User: A histidine sits on a strand of my target, between an isoleucine and a phenylalanine. The protein is a PTPc-superfamily tyrosine phosphatase from Psychroflexus torquis, and I have an 84-residue minibinder for it.

Target: MQLFEVSKINNCRIYISSCPEVSENGSIKLPKFNDLEIVLISLLENREAKFLKLEDESEEAKKVYSEFIHFPIPDMGIPVYKDFVTFIDLMFFKTQHSKKIIIHCKHGIGRSGLIALGLMVKDGSDLIESIKKISKIRGYDIPQSRSQRKLLSYYATNRNKT

Starting binder: MLLKEYKLKNPSFSEIMEIFKKVLKEELGIDLYKDAKMFLEFNFGSNKKSAKVWLKKKKDGKKAVAEGEYDAKKGILKIEKLEK

Predicted starting complex, target first:
Amino acid sequence: MQLFEVSKINNCRIYISSCPEVSENGSIKLPKFNDLEIVLISLLENREAKFLKLEDESEEAKKVYSEFIHFPIPDMGIPVYKDFVTFIDLMFFKTQHSKKIIIHCKHGIGRSGLIALGLMVKDGSDLIESIKKISKIRGYDIPQSRSQRKLLSYYATNRNKT
Amino acid sequence: MLLKEYKLKNPSFSEIMEIFKKVLKEELGIDLYKDAKMFLEFNFGSNKKSAKVWLKKKKDGKKAVAEGEYDAKKGILKIEKLEK
Repeated sequence: MQLFEVSKINNCRIYISSCPEVSENGSIKLPKFNDLEIVLISLLENREAKFLKLEDESEEAKKVYSEFIHFPIPDMGIPVYKDFVTFIDLMFFKTQHSKKIIIHCKHGIGRSGLIALGLMVKDGSDLIESIKKISKIRGYDIPQSRSQRKLLSYYATNRNKT
Repeated sequence: MLLKEYKLKNPSFSEIMEIFKKVLKEELGIDLYKDAKMFLEFNFGSNKKSAKVWLKKKKDGKKAVAEGEYDAKKGILKIEKLEK
């Protein structure tokens, strides 16, 4: 996994990342940290996870992390808006008690960036400034698709509804 | 021990989470967001979605207290208590 720290929310560091590497013997390589309060999020679709030999990622994550969450998003795509809001709310609550949240797709750019930007906006950051920050850190334009940008713009406008 | 069973057709993430949150609160007194850790396995290797839930404040922290599993072939969500 190639980890990029993109934000800190409460006392929790937020990372976007490429997917875990798999060794020649089939072992899934997960980085170990001194802290155990780590949430790993996979945004891979089932077909991707199978192709990448990550079908056992959840079982391996149980050995080294406190939580693992699979929230599949189509490549270059978006989740249903209500599911996006629900997932961001869930992850935001987890920032109150976790030391790290690691959000991965395949390359750690588009889908991972979408979720990270959602969290930054939920935390009160300006969307335009957050896009500049994450894109500079990762070295690629994020979000990667028009649908992802539209979702984030709509979310930023509507997050003030209580 | 089976807490609740639901027949659901293609539930969304939001629908499953709302049911799980409600059942854990009503049956076990657990606030899913405040009191628990979870492992969520959506769609890896099967037409099944599953979640296991741990209490954040339990000393051993490694024993799940509840489990939800959705079987897409049957259209059934089961939520079970695992703690003795």

Reply: That is target H70. The binder's second strand pairs with the target's E67–F71 strand, while binder F13, S14 and Y33 meet the helix spanning target K82–H97. All structures and binding effects here are model predictions, so experiments might disagree.

User: How would F39M+F44M fare against the starting design?

Reply: Likely worse. Binder F39 lay against target K62, S66, E67 and F68, and F44 against A49, F68 and H70. M39 keeps only E67, and M44 merely grazes the target. The pose shifts and strand hydrogen bonds break, perhaps because flexible methionines brace it less well than rings.

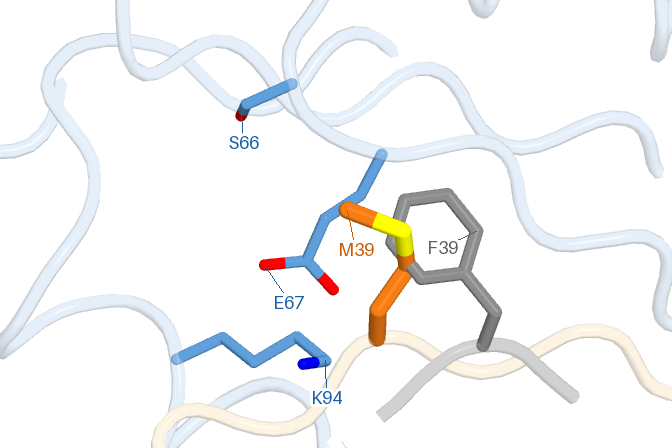
F39M near target S66, E67 and K94, with old side chains gray, new ones orange and target residues blue. Only one of the repeated predictions is pictured each time, with dashes for its possible hydrogen bonds; the text counts only contacts that most of the models share.

User: How does Y33W+E67Y affect the favourability of binding?

Reply: It is predicted to go down. Binder W33 covers target L90 and F93 as tyrosine did, and binder position 67 makes no lasting contact either way. Elsewhere, binder S14 loses hydrogen bonds to target K82, D83 and T86, a possible cause.

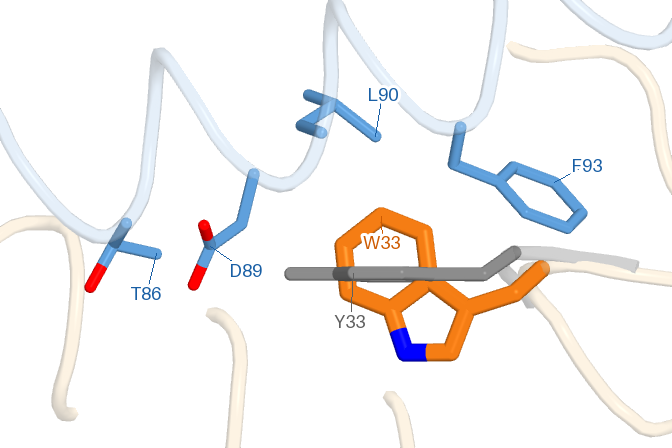
Y33W beside target D89, L90 and F93.

User: What's E41K+S46I likely to do to binding?

Reply: Likely diminish it. Binder E41 hydrogen-bonded to target S58. K41 gives that up and puts positive charge beside target K62, which probably repels it. Binder I46 settles against target N46, but the pose moves and binder F39 loses much of its packing.

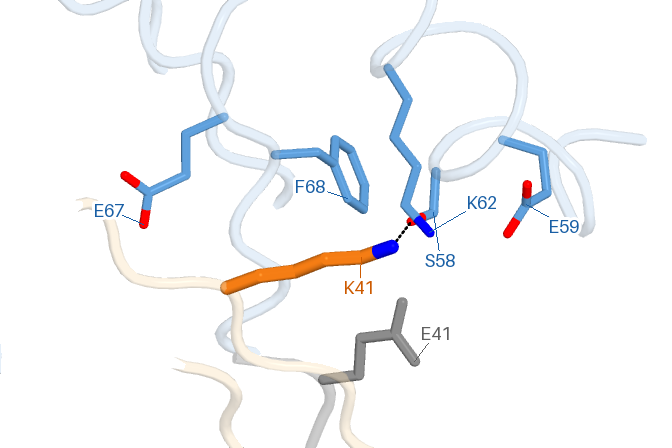
E41K near target S58, E59 and K62.

User: Does K21H+M38I hold the target more firmly?

Reply: Yes, more firmly in the prediction, making this the best design so far. Binder M38 touched target L90 and bonded through its backbone to E67; the I38 backbone bonds to target K94 instead. The strand slides, with binder L40 taking over the E67 bond and F42 pairing with target F68 and H70. Isoleucine's preference for strands may help, though binder H21, without steady contact, could also contribute.

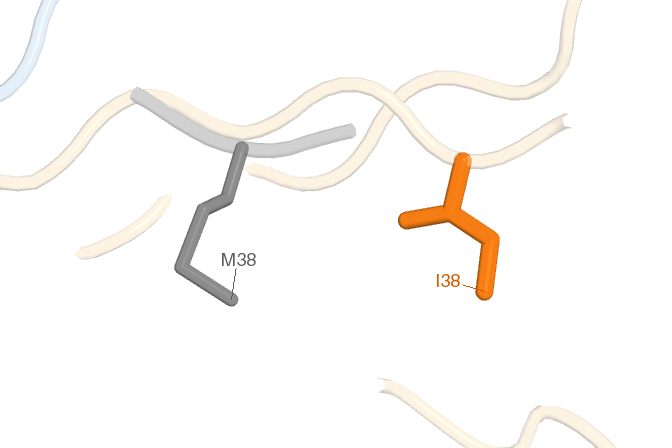
M38I, with no target residue close enough to draw.

User: With those kept, how would F39M+L40F+K62Y fare?

Reply: Likely far worse. Binder L40 nestled against target L90 and K94, whereas F40 only brushes F68 and I69, perhaps being too bulky. Binder Y62 loses lysine's hydrogen bond to the target S66 backbone. M39 finds new contacts, but the strand's pairing with target F68 and H70 breaks.

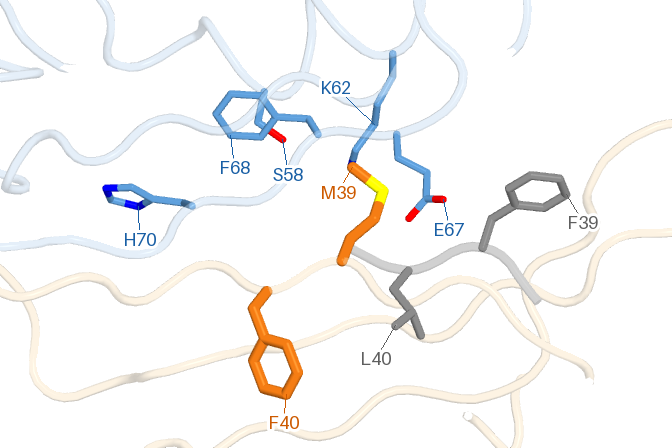
F39M+L40F near target K62, E67, F68 and H70.

User: Is binding more favourable with D60N+K62R?

Reply: No, computed favourability goes down. Binder R62 keeps the positive charge but here misses the target S66 backbone, and pairing with target F68 and H70 is lost too. Binder position 60 has no steady contact before or after.

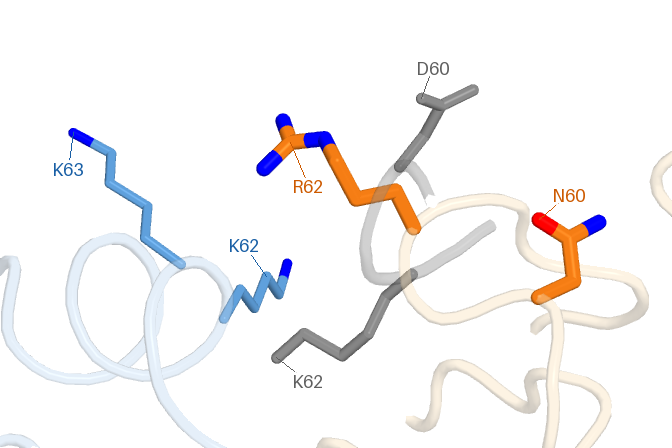
D60N+K62R near target K62 and K63.

User: What should L28F+D60N do?

Reply: Likely weaken binding. Neither binder position holds the target before or after, yet binder L40 lets go of target E67 and K94, and binder K62 of S66. The effect looks indirect, and the contacts don't reveal its cause.

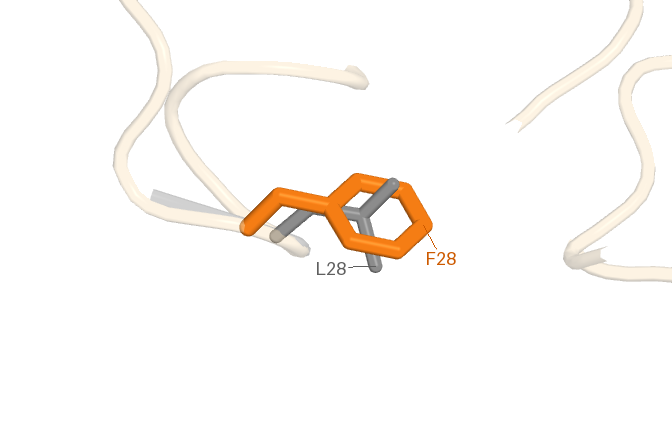
L28F, with no target residue within drawing range.

User: Is the grip firmer with A36P+F42L?

Reply: Yes, it is modelled as firmer, and this becomes the best design so far. Binder P36 rests on target H97 as alanine did, possibly stiffening its loop. L42 gives up target L90 but retains I69 and the backbone bonds to F68 and H70, so a ring seems unnecessary there. Binder Y33 also gains target D89.

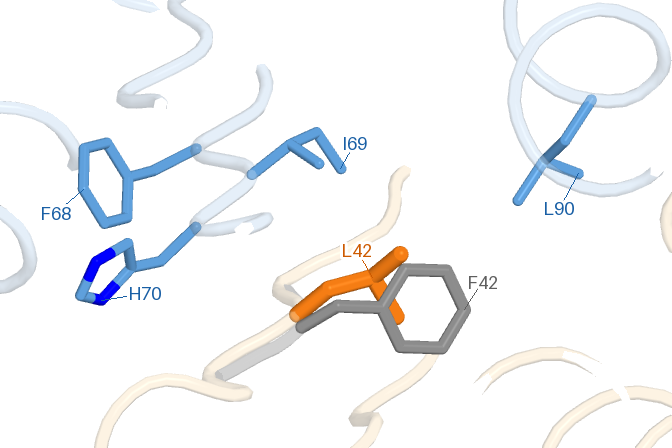
F42L beside target F68, I69, H70 and L90.

User: How would F44E+K62R compare with that design?

Reply: Likely far worse. Binder F44 paired its backbone with target H70; E44 touches P72 instead. Binder R62 keeps the bond to target S66 this time, but I38 and L40 lose their hold on target K94. Loosening one end of the strand may unsettle the rest.

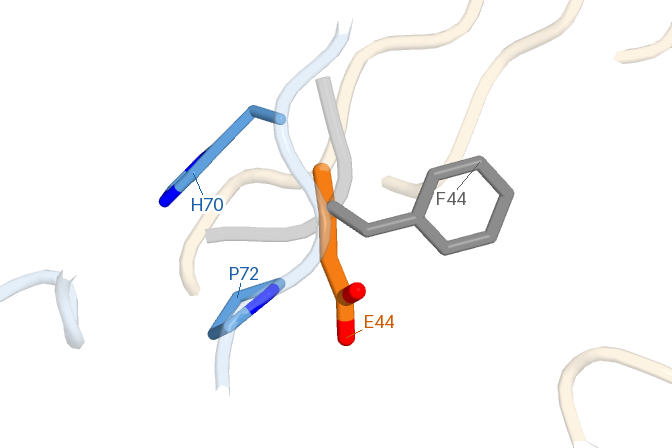
F44E near target H70 and P72.

User: What happens to favourability with P36A+E41V?

Reply: It is predicted to drop sharply. Binder A36 loses proline's contact with target H97. In this pose, binder E41 formed a salt bridge with target K62 and a hydrogen bond with S58, and nonpolar valine can only lean on S58. Either loss could matter.

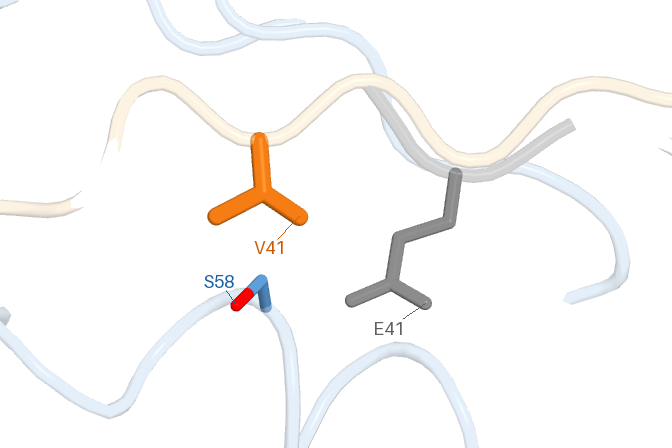
E41V beside target S58.

User: What's the likely effect of E41I+K62R+E69I?

Reply: Much weaker predicted binding. Binder I41 lies against target E67 and F68, surrendering the salt bridge and the S58 bond. Binder R62 loses the bond to target S66, and binder position 69 stays out of contact. Hydrophobic packing seems a poor substitute for those polar links.

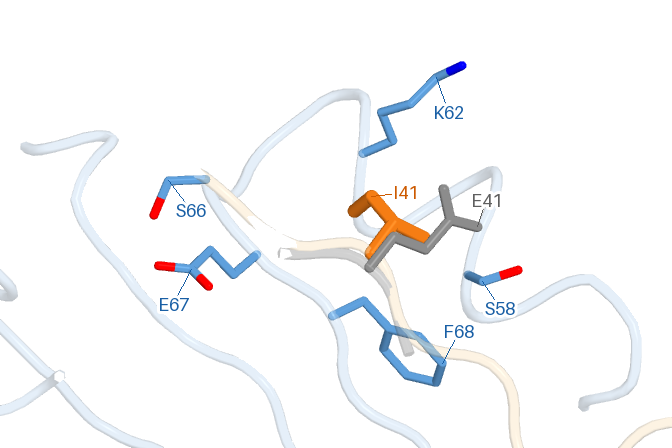
E41I among target S58, K62, E67 and F68.

User: Would F39P+L42I+F44I bind more firmly?

Reply: No, less firmly by prediction. Binder I42 matches leucine's contacts, and I44 keeps the bond to target H70 while adding N46 and P72. But P39 hardly reaches the target, where phenylalanine covered E37, S66 and E67. Proline also lacks a backbone NH and suits strands poorly, making it a plausible culprit.

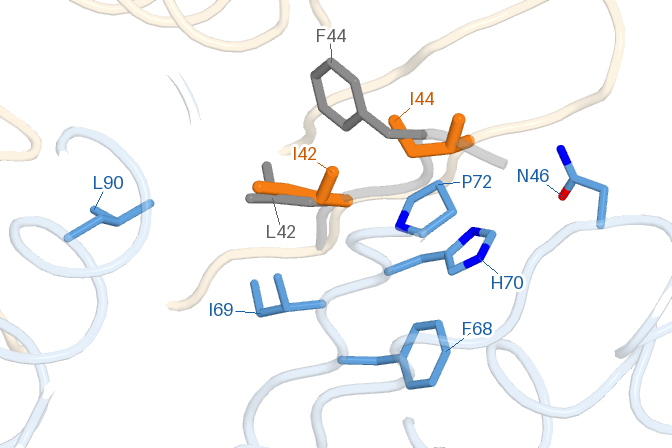
L42I+F44I near target N46, I69, H70 and P72.

User: How would M17I+E41P fare?

Reply: Likely worse. Binder I17 sits more snugly on target T86 and L90 than methionine did. P41, however, forfeits glutamate's links to target S58 and K62, and binder I38 loses its bond to target K94. Those losses apparently outweigh the added packing.

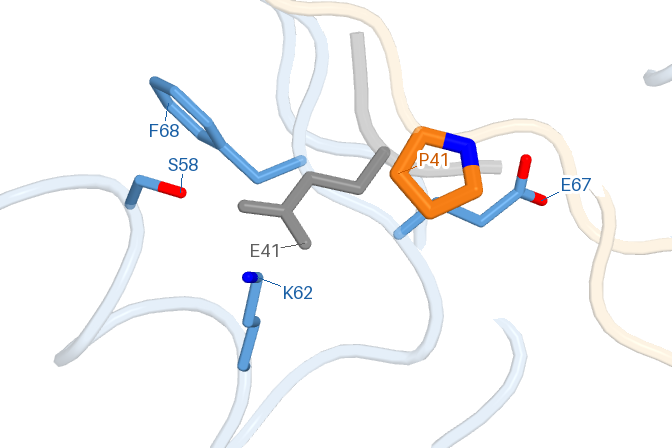
E41P near target S58, K62, E67 and F68.

User: Does K34I+L40H make binding more favourable?

Reply: No, computed favourability falls steeply. Binder position 34 only skims target F93 either way. H40 keeps the backbone bond to target E67 and hydrogen-bonds to K94, but leaves L90, while binder I38 loses its own K94 bond. A polar ring probably suits that hydrophobic patch less than leucine.

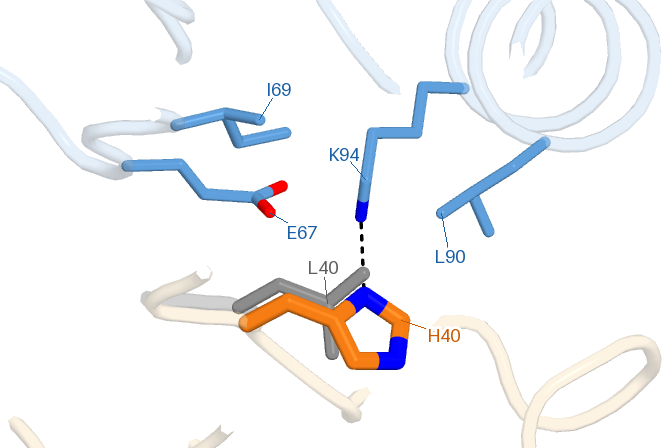
L40H among target E67, I69, L90 and K94.

User: What's L40A+S46D likely to do?

Reply: Likely diminish binding greatly. Binder A40 appears too short to fill leucine's place against target L90 and K94, and the backbone bonds from binder positions 38 and 40 vanish. Binder D46, like serine, scarcely meets target N46.

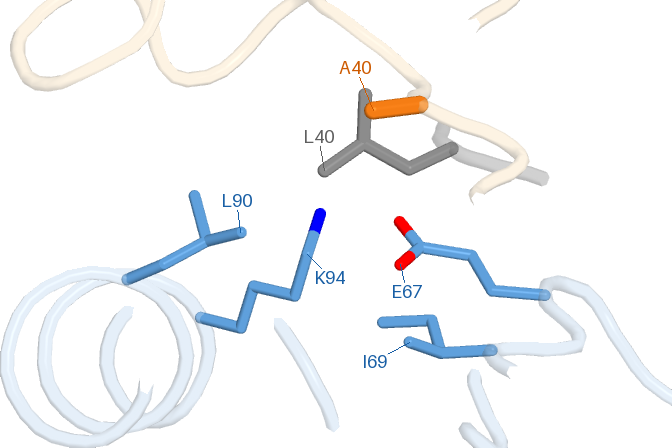
L40A near target E67, I69, L90 and K94.

User: Is the target held more tightly with S14Y+I38H?

Reply: No, the modelled hold is far looser. Binder Y14 still lies on target K82, D83 and T86, but lacks serine's side-chain bond to D83. H38 loses the backbone bond to target K94. Both the helix and the strand give up an anchor, which may explain the size of the drop.

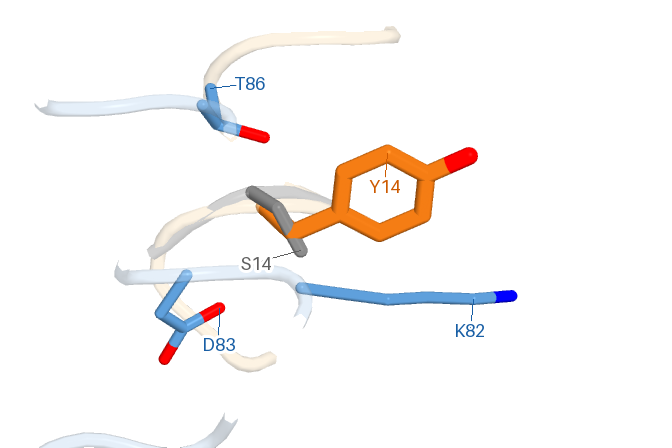
S14Y against target K82, D83 and T86.

User: How would F39Y+L40K compare with the best design so far?

Reply: Likely worse. The pose shifts, with binder Y39 leaving target E37 and hydrogen-bonding to S58. Binder K40 forms a salt bridge with target E67 but abandons L90 and K94. Binder S12 and F13 also lose bonds to target D83, so the new polar contacts seem to cost established ones.

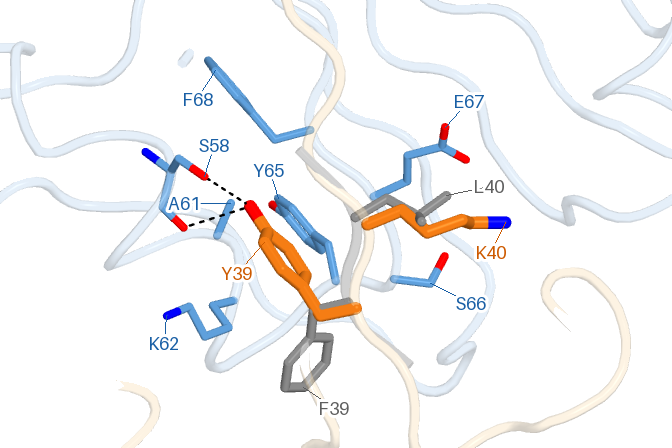
F39Y+L40K near target S58, K62, S66 and E67.

User: How is favourability affected by F39Y+N43D+W54Y?

Reply: It is predicted to go up, so these mutations are kept. With binder L40 in place, Y39 retains phenylalanine's packing on target E37, S66 and E67 and adds a hydrogen bond to E37. Binder E41 also moves clear of like-charged target E59. Binder positions 43 and 54 only grazed the target and now touch it even less. The added hydroxyl is a plausible contributor, but no trial isolates it.

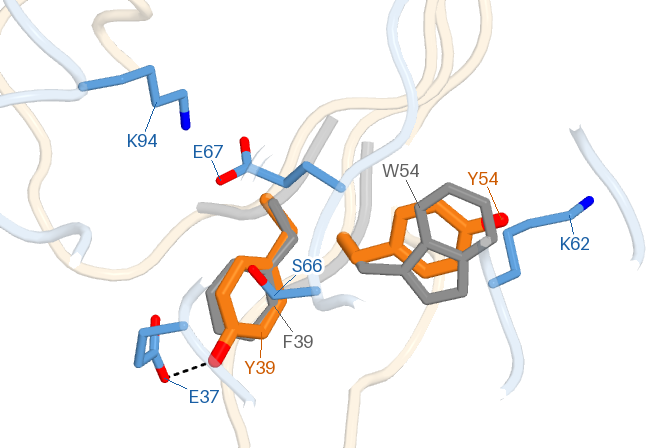
F39Y+W54Y near target E37, K62, S66 and E67.

User: Which design is best overall, and what does this target want?

Reply: The one from that trial, carrying K21H+A36P+M38I+F39Y+F42L+N43D+W54Y. It is predicted to bind far better than the start, with a confidently modelled interface.

Final binder: MLLKEYKLKNPSFSEIMEIFHKVLKEELGIDLYKDPKIYLELDFGSNKKSAKVYLKKKKDGKKAVAEGEYDAKKGILKIEKLEK

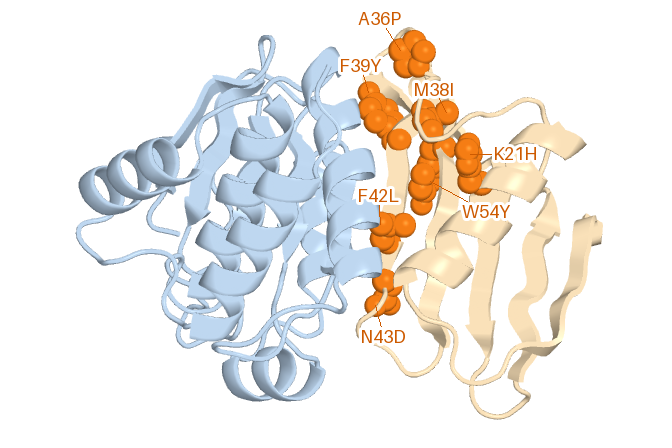
The final complex, target pale blue and binder pale orange, with changed side chains as orange spheres.

The predictions favor a binder strand whose backbone at positions 38, 40, 42 and 44 bonds to target K94, E67, F68 and H70. Along it, they prefer isoleucine at 38, tyrosine at 39 reaching target E37, leucine at 40 against target L90 and K94, glutamate at 41 facing target K62, leucine at 42 on target I69, and phenylalanine at 44.

Around the strand, the favored design has F13 packed against target F71 and F87, a small polar S14 bonding to target D83, Y33 on target L90, P36 on target H97, and binder K62 reaching the target S66 backbone.

Since mutations always came in groups, individual blame is uncertain. Still, the predictions argue against aromatic, charged or tiny residues at binder position 40, losing the acid at 41, proline within the strand, and replacing binder F44 or K62.